Engineer: The target is TusB, a sulfurtransferase complex subunit from Gammaproteobacteria: MIHLVTSTTALHDAMDWLTPDDLVIVAGDALNAVHEVDAIPCRVLAFADDQVLFPHVAIDTITPDEWIDLLETSPCRTWS

The starting antibody Fv is: VH: QVQLQQSGPELVKPGASVKISCKASGYTFMFDSMSWVKQRPGEGPEWIGRINLVSGRSSSTGKFKDKATLTADKSSNTAYIHLSSLTSEDSAVYFCARDWNNNGLDYWGQGTTLTVSS VL: DIQMTQSPASLSASVGEAVTITCRLSENLYNYTAWYQQKQGKSPQLLVYRADYLEEGVPSRFSGSGSGTQFSLKINSLQPEDFGTYYCQHVKYNTITFGGGTKLEIK

Computed backbone of the complex, before any changes:
Amino acid sequence: MIHLVTSTTALHDAMDWLTPDDLVIVAGDALNAVHEVDAIPCRVLAFADDQVLFPHVAIDTITPDEWIDLLETSPCRTWS
Amino acid sequence: QVQLQQSGPELVKPGASVKISCKASGYTFMFDSMSWVKQRPGEGPEWIGRINLVSGRSSSTGKFKDKATLTADKSSNTAYIHLSSLTSEDSAVYFCARDWNNNGLDYWGQGTTLTVSS
Amino acid sequence: DIQMTQSPASLSASVGEAVTITCRLSENLYNYTAWYQQKQGKSPQLLVYRADYLEEGVPSRFSGSGSGTQFSLKINSLQPEDFGTYYCQHVKYNTITFGGGTKLEIK
């Protein structure tokens, strides 16, 4: 399952529901929270236009076209 | 169970090219990222680069930019490293490893020994 | 410019002893450090991630610690299966770098 997570609070709420087979897309305030939470058990990506460099660590990115392709292959839940 | 199964050992001559495969099972390959690591005898591991399996985009360090090409086939759950213009300096064990969001390389293939002999 | 020094390069110890291996960085990297064990002829295995989180299935006698520029792996009460080579790892801007290694041998 794909999880779109758009805030720090949403990231904390989603953490208990994540499985290793999931994919998390972080946006909004969640971008800043990724390095402060426990390690996320699945793949984490950000949108290319939203990329923010944390001190010396970056989150890998996807494009809008790749996002559309992903939504065609897997269910998505949004957390805000 | 997560498993990364690499292709068998290679013995090649200088100037040749080789393609090493890494077949993944036990997890959702298409969401993930795969790193490749070189280890020469008696030395520590050296990170080559990674491929983002969602996007198909790859990156490698400057040392390996003209040496290694990383690709994947989502339909067969297989990642590849292509090594070109081989020299004796390329003789090493090559590992694929699942890249866990910069936390660490949590699952490793068994390694593929490449020997470049003149 | 990041420099990473792993020490000691080699260490001899007896079963039942405790040992500490250290990795020192020239910059703070938000604890994006990891520790690996490698047996001769085998792949490395992840022990510790994010400086102090223990990977699933790793015995509790292993622990990671540290912050800022210095990180350590401690092994309490060494077992015969703990001898091998240990590597630290860090990440900067999605680039992975390994330490020089520490060979842990039976005394």

How does it sit?

Analyst: All structures and outcomes here are computed, not measured. Numbering is sequential along each chain. VH F31 and V54 cover a hydrophobic patch including target L23, L45 and L70, and VH R57 forms a salt bridge with target E66. VH W100, N101 and N102 hydrogen-bond to the target's backbone, while VL tyrosines surround target H56 and V57.

Engineer: What does VH S33Y do?

Analyst: It is predicted to bind much more weakly. The serine only grazes target R43, and the tyrosine candidate cannot be placed reliably. There may be no room for a ring.

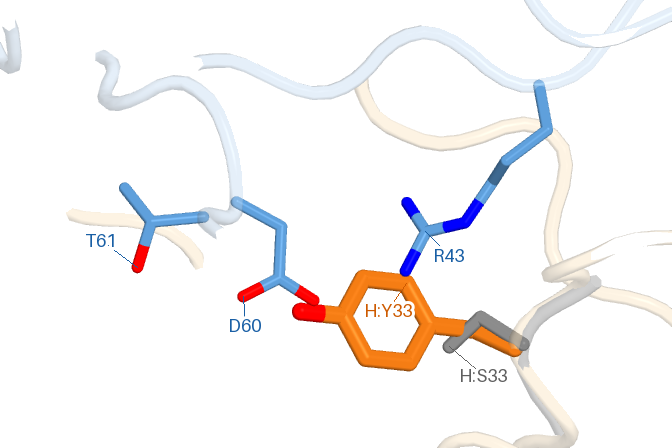
VH S33Y overlaid on the earlier pose, with the old side chain gray, the new orange, and target R43, D60 and T61 blue. The close-ups each come from a single predicted structure, whose polar contacts are dashed; the text counts only contacts that most of the models share.

Engineer: And VH N101D + VL L29K?

Analyst: That comes out far behind in the prediction, with no dependable pose. VH N101 normally bonds to the backbone of target C42 and V44, and VL L29 rests against target H56. Either new charge could be responsible.

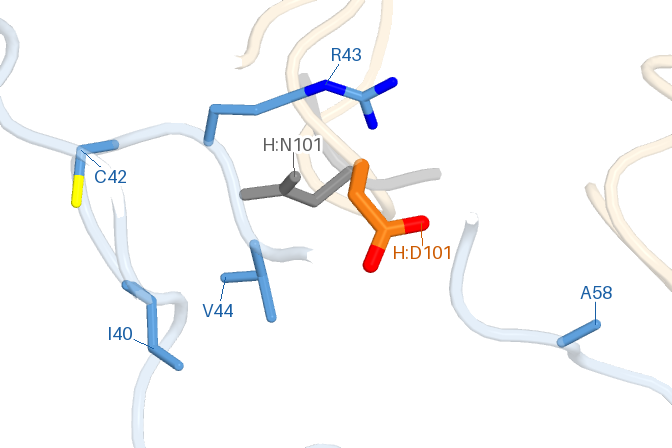
VH N101D overlaid on the earlier pose, near target I40, C42, R43 and V44.

Engineer: What about VL V91G?

Analyst: It is a far poorer predicted binder, and its placement is uncertain. The valine's faint contact with target H56 and V57 doesn't explain that; perhaps glycine loosens the loop.

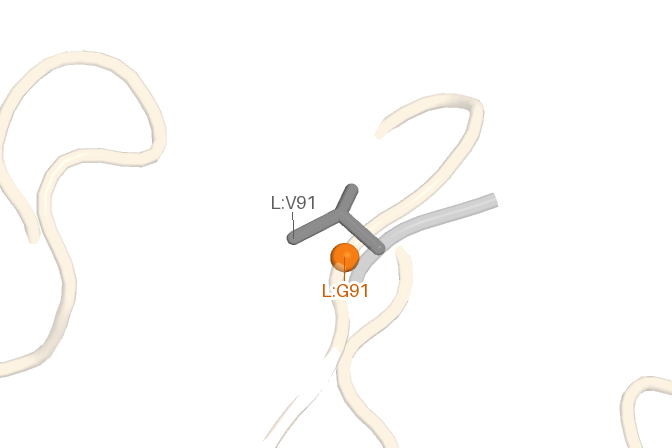
Close-up of VL V91G.

Engineer: And VH N101D alone?

Analyst: It is predicted to be strongly deleterious, unsettling the pose without the VL substitution. Asparagine's amide can donate hydrogen bonds to backbone carbonyls and aspartate cannot, which probably outweighs any attraction to target R43.

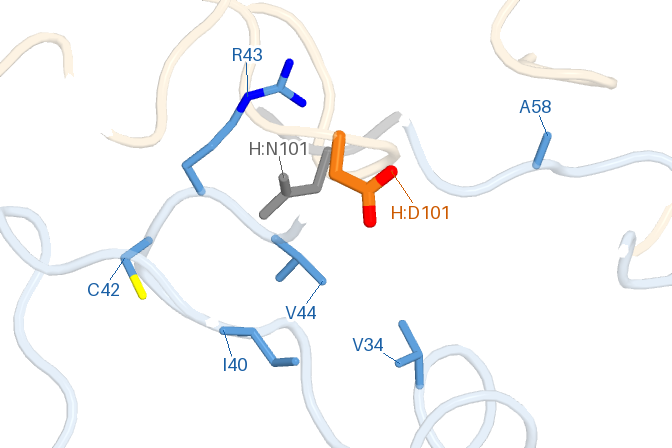
VH N101D overlaid on the earlier pose, beside target C42, R43, V44 and A58.

Engineer: How does VH W100T + VL N28I fare?

Analyst: Predicted binding is much weaker, with no reliable arrangement. VH W100 lies against target A39 and bonds to the I40 backbone, whereas VL N28 merely brushes target H56. Losing the large ring is the likelier cause, though it isn't isolated.

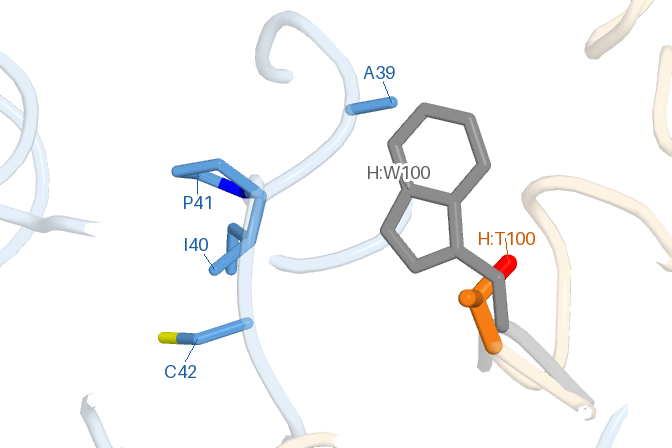
VH W100T overlaid on the earlier pose, with target A39, I40, P41 and C42.

Engineer: What happens with VH D32E?

Analyst: It comes out behind in the prediction. The aspartate hardly reaches target R43; now the glutamate and VH F31 both make backbone hydrogen bonds with it. But VH N52, VL Y93 and VL N94 lose packing against target D60, H56 and A58, respectively, which may cost more.

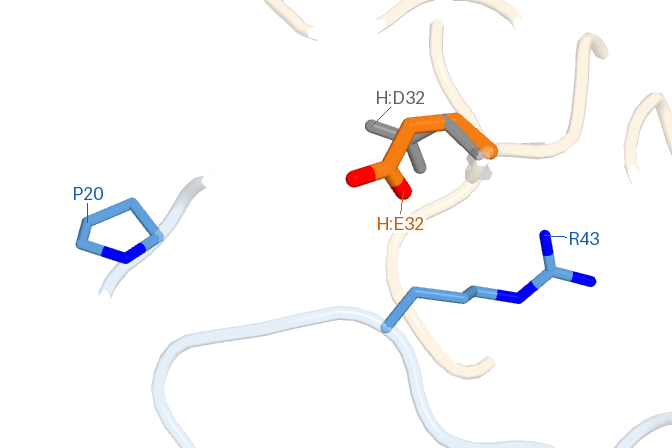
VH D32E with target P20 and R43.

Engineer: And VL Y32F?

Analyst: This candidate is predicted to bind far more weakly and has no settled pose. The tyrosine sits against target H35 and V57. Only its hydroxyl is removed, so that group seems to matter, though the contacts don't show why.

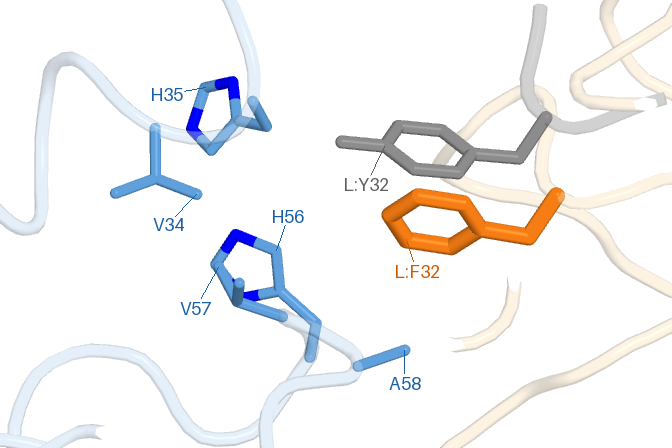
VL Y32F among target V34, H35, H56, V57 and A58.

Engineer: What of VH S55D?

Analyst: The prediction puts it far behind, without a trustworthy placement. The serine skims target E66, so an aspartate there plausibly brings two negative charges too close.

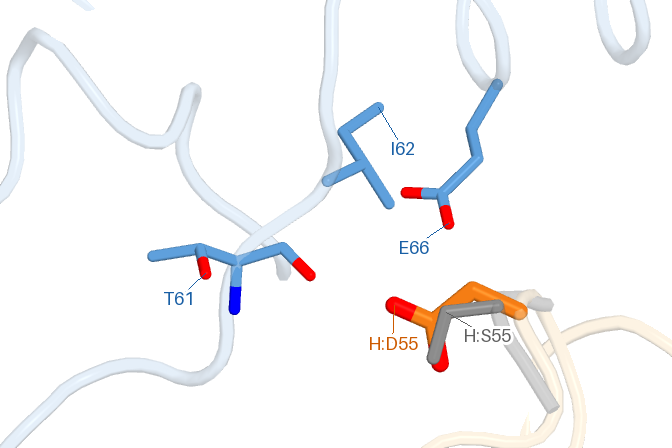
VH S55D overlaid on the earlier pose, near target T61, I62 and E66.

Engineer: How about VH W100I + VL Y93L?

Analyst: That is a much poorer predicted binder, with its pose unresolved. It gives up the tryptophan beside target A39 and a tyrosine that touches target L53 and hydrogen-bonds to H56. Aliphatic side chains offer neither flat rings nor polar groups, but the blame can't be divided.

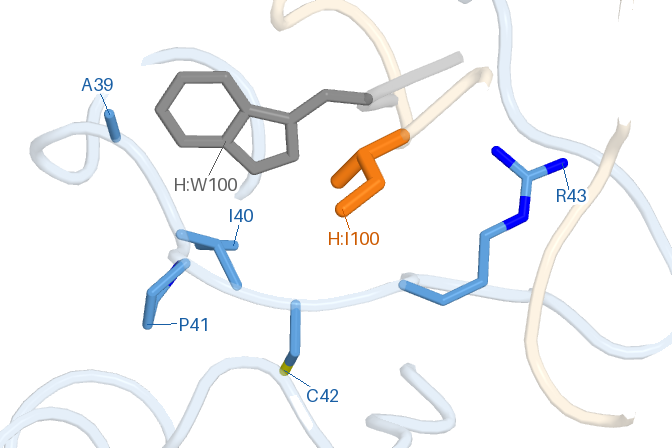
VH W100I beside target A39 through R43.

Engineer: And VL V91H?

Analyst: It is predicted to be strongly deleterious, and no clear pose emerges. Since both glycine and histidine fare badly, valine's size may support the loop despite its minimal target contact.

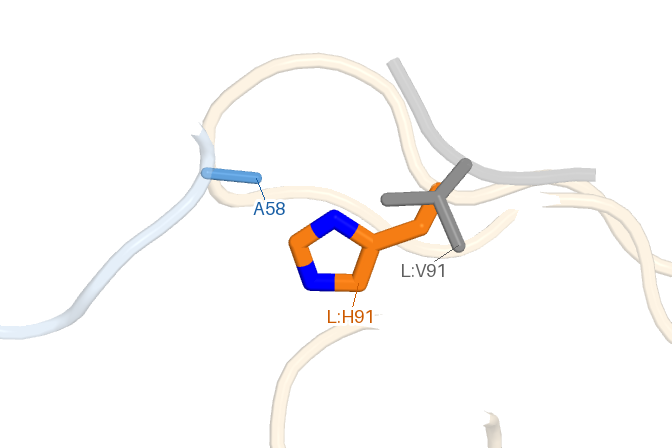
VL V91H near target A58.

Engineer: What does VH D32Y + N52F do?

Analyst: It is predicted to bind more tightly and replaces the starting design as the running best. VH Y32 leans on target R43, which the aspartate scarcely reached. VH F52 trades hydrogen bonds to target D60 and T61 for packing against L45, I62 and E66, taking over the first two from VH V54. VH F31 gains a backbone hydrogen bond to target R43, while VH W100 leaves target A39. Better burial of nonpolar surface may explain the gain, but neither substitution earns sole credit.

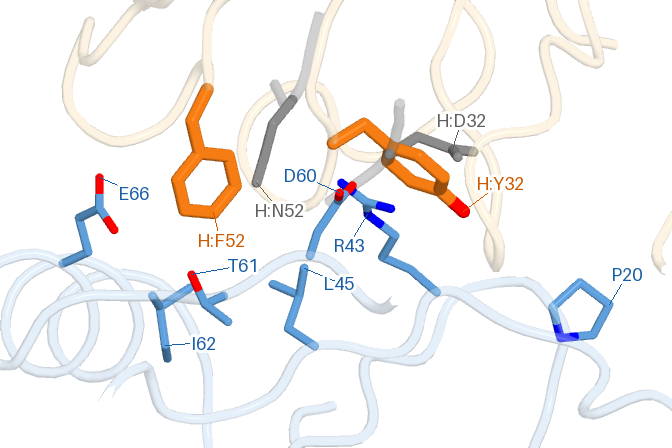
VH D32Y + N52F with target R43, L45, D60, I62 and E66.

Engineer: On that background, what about VH S33V?

Analyst: It falls far behind in the prediction. Valine makes fuller contact with target R43, and VH R50 gains a salt bridge to target D60, but VH F52 loses target L45 and E66. Together with the tyrosine result, this suggests the position needs something small.

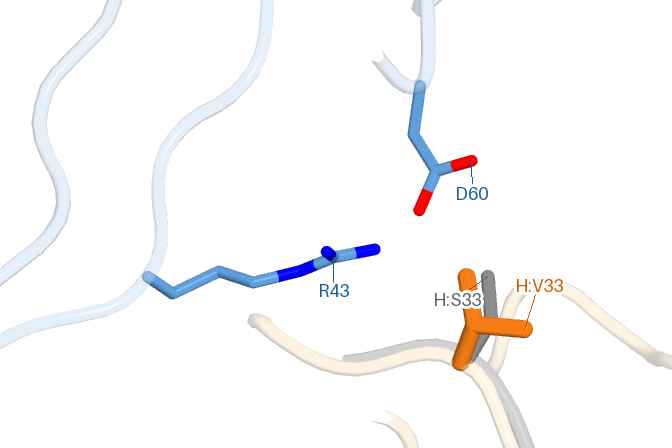
VH S33V with target R43 and D60.

Engineer: And VH Y32N + VL Y53A?

Analyst: The pair is predicted to bind more weakly than the running best. VH N32 keeps little contact with target R43, and VL A53 loses the tyrosine's hold on target D38 and A39. VH T28 gains a bond to the target's D21 backbone, apparently too little to replace the rings.

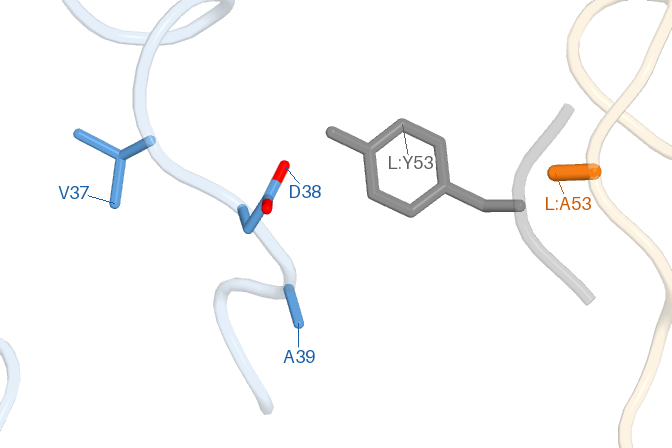
VL Y53A with target V37, D38 and A39.

Engineer: How does VH N103Y do?

Analyst: It comes out ahead in the prediction and becomes the running best. The asparagine only brushes target D60; tyrosine lies along target A58, I59 and D60, bonding to the backbone of the latter two. VH S33 also gains a hydrogen bond to target D60, and VH N102 one to the target's A58 backbone, although VH F31 loses contact with target S74. The ring seems to fill underused space.

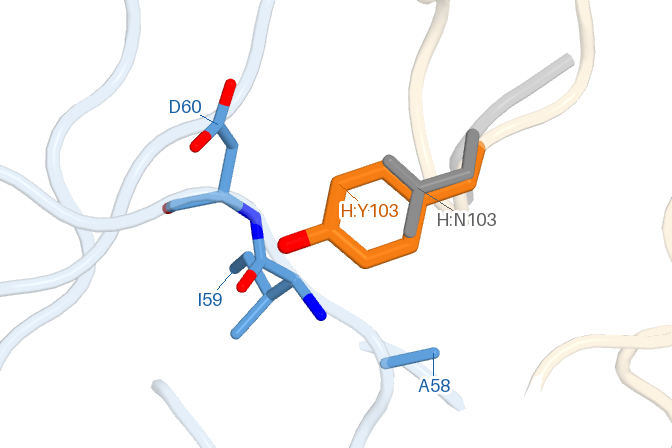
VH N103Y with target A58, I59 and D60.

Engineer: And VH F31Y + W100G?

Analyst: That is a poorer predicted binder. VH Y31 gains a hydrogen bond to target S74 and packing against R43, but loses I2. Glycine removes the ring that now covers target P41, C42 and R43, and VH N101 loses its packing against that arginine. Either substitution could contribute.

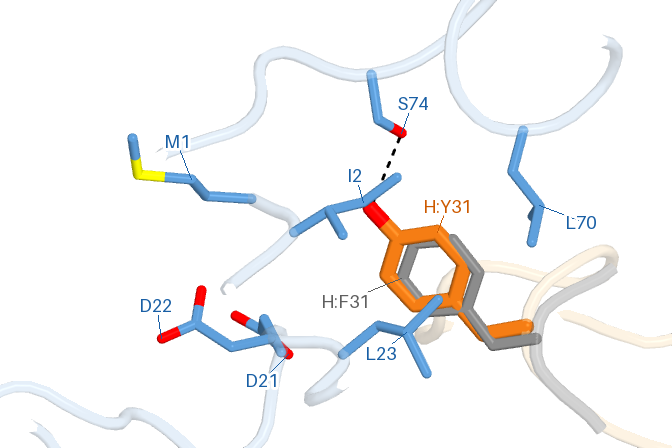
VH F31Y among target I2, D22, L23, L70 and S74.

Engineer: Which design is best overall?

Analyst: VH D32Y + N52F + N103Y, with VL unchanged. It is predicted to bind far more tightly than the start, with a confidently modelled interface: VH: QVQLQQSGPELVKPGASVKISCKASGYTFMFYSMSWVKQRPGEGPEWIGRIFLVSGRSSSTGKFKDKATLTADKSSNTAYIHLSSLTSEDSAVYFCARDWNNYGLDYWGQGTTLTVSS VL: DIQMTQSPASLSASVGEAVTITCRLSENLYNYTAWYQQKQGKSPQLLVYRADYLEEGVPSRFSGSGSGTQFSLKINSLQPEDFGTYYCQHVKYNTITFGGGTKLEIK

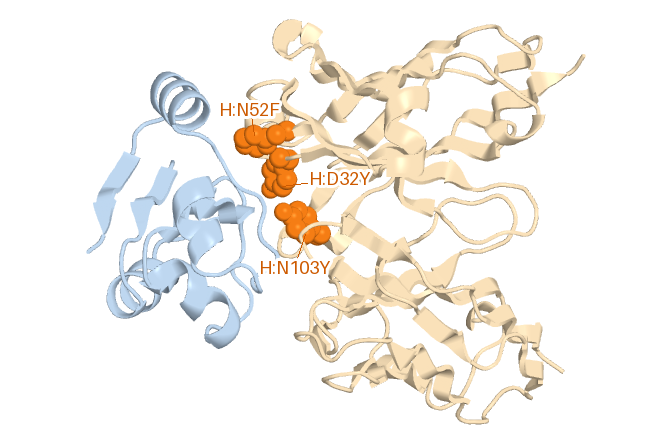
The final complex, with the target pale blue, the binder pale orange and the substituted side chains as orange spheres.

Engineer: So what does this target want?

Analyst: The predictions favor aromatic packing around backbone hydrogen bonds. That means VH F52 against target L45 and I62 together with VH Y32 against target R43, and VH Y103 along target A58 to D60. They favor keeping the neutral amide of VH N101 for the backbone of target C42 and V44, a small serine at VH 33, tyrosine at VL 32 and valine at VL 91.

The rings of VH F31, VH W100, VL Y53 and VL Y93 also look worth keeping, though their substitutions appear only in pairs. The predictions disfavor aspartate at VH 55 or 101, glutamate at VH 32, and extra bulk at VH 33, even where it adds contacts.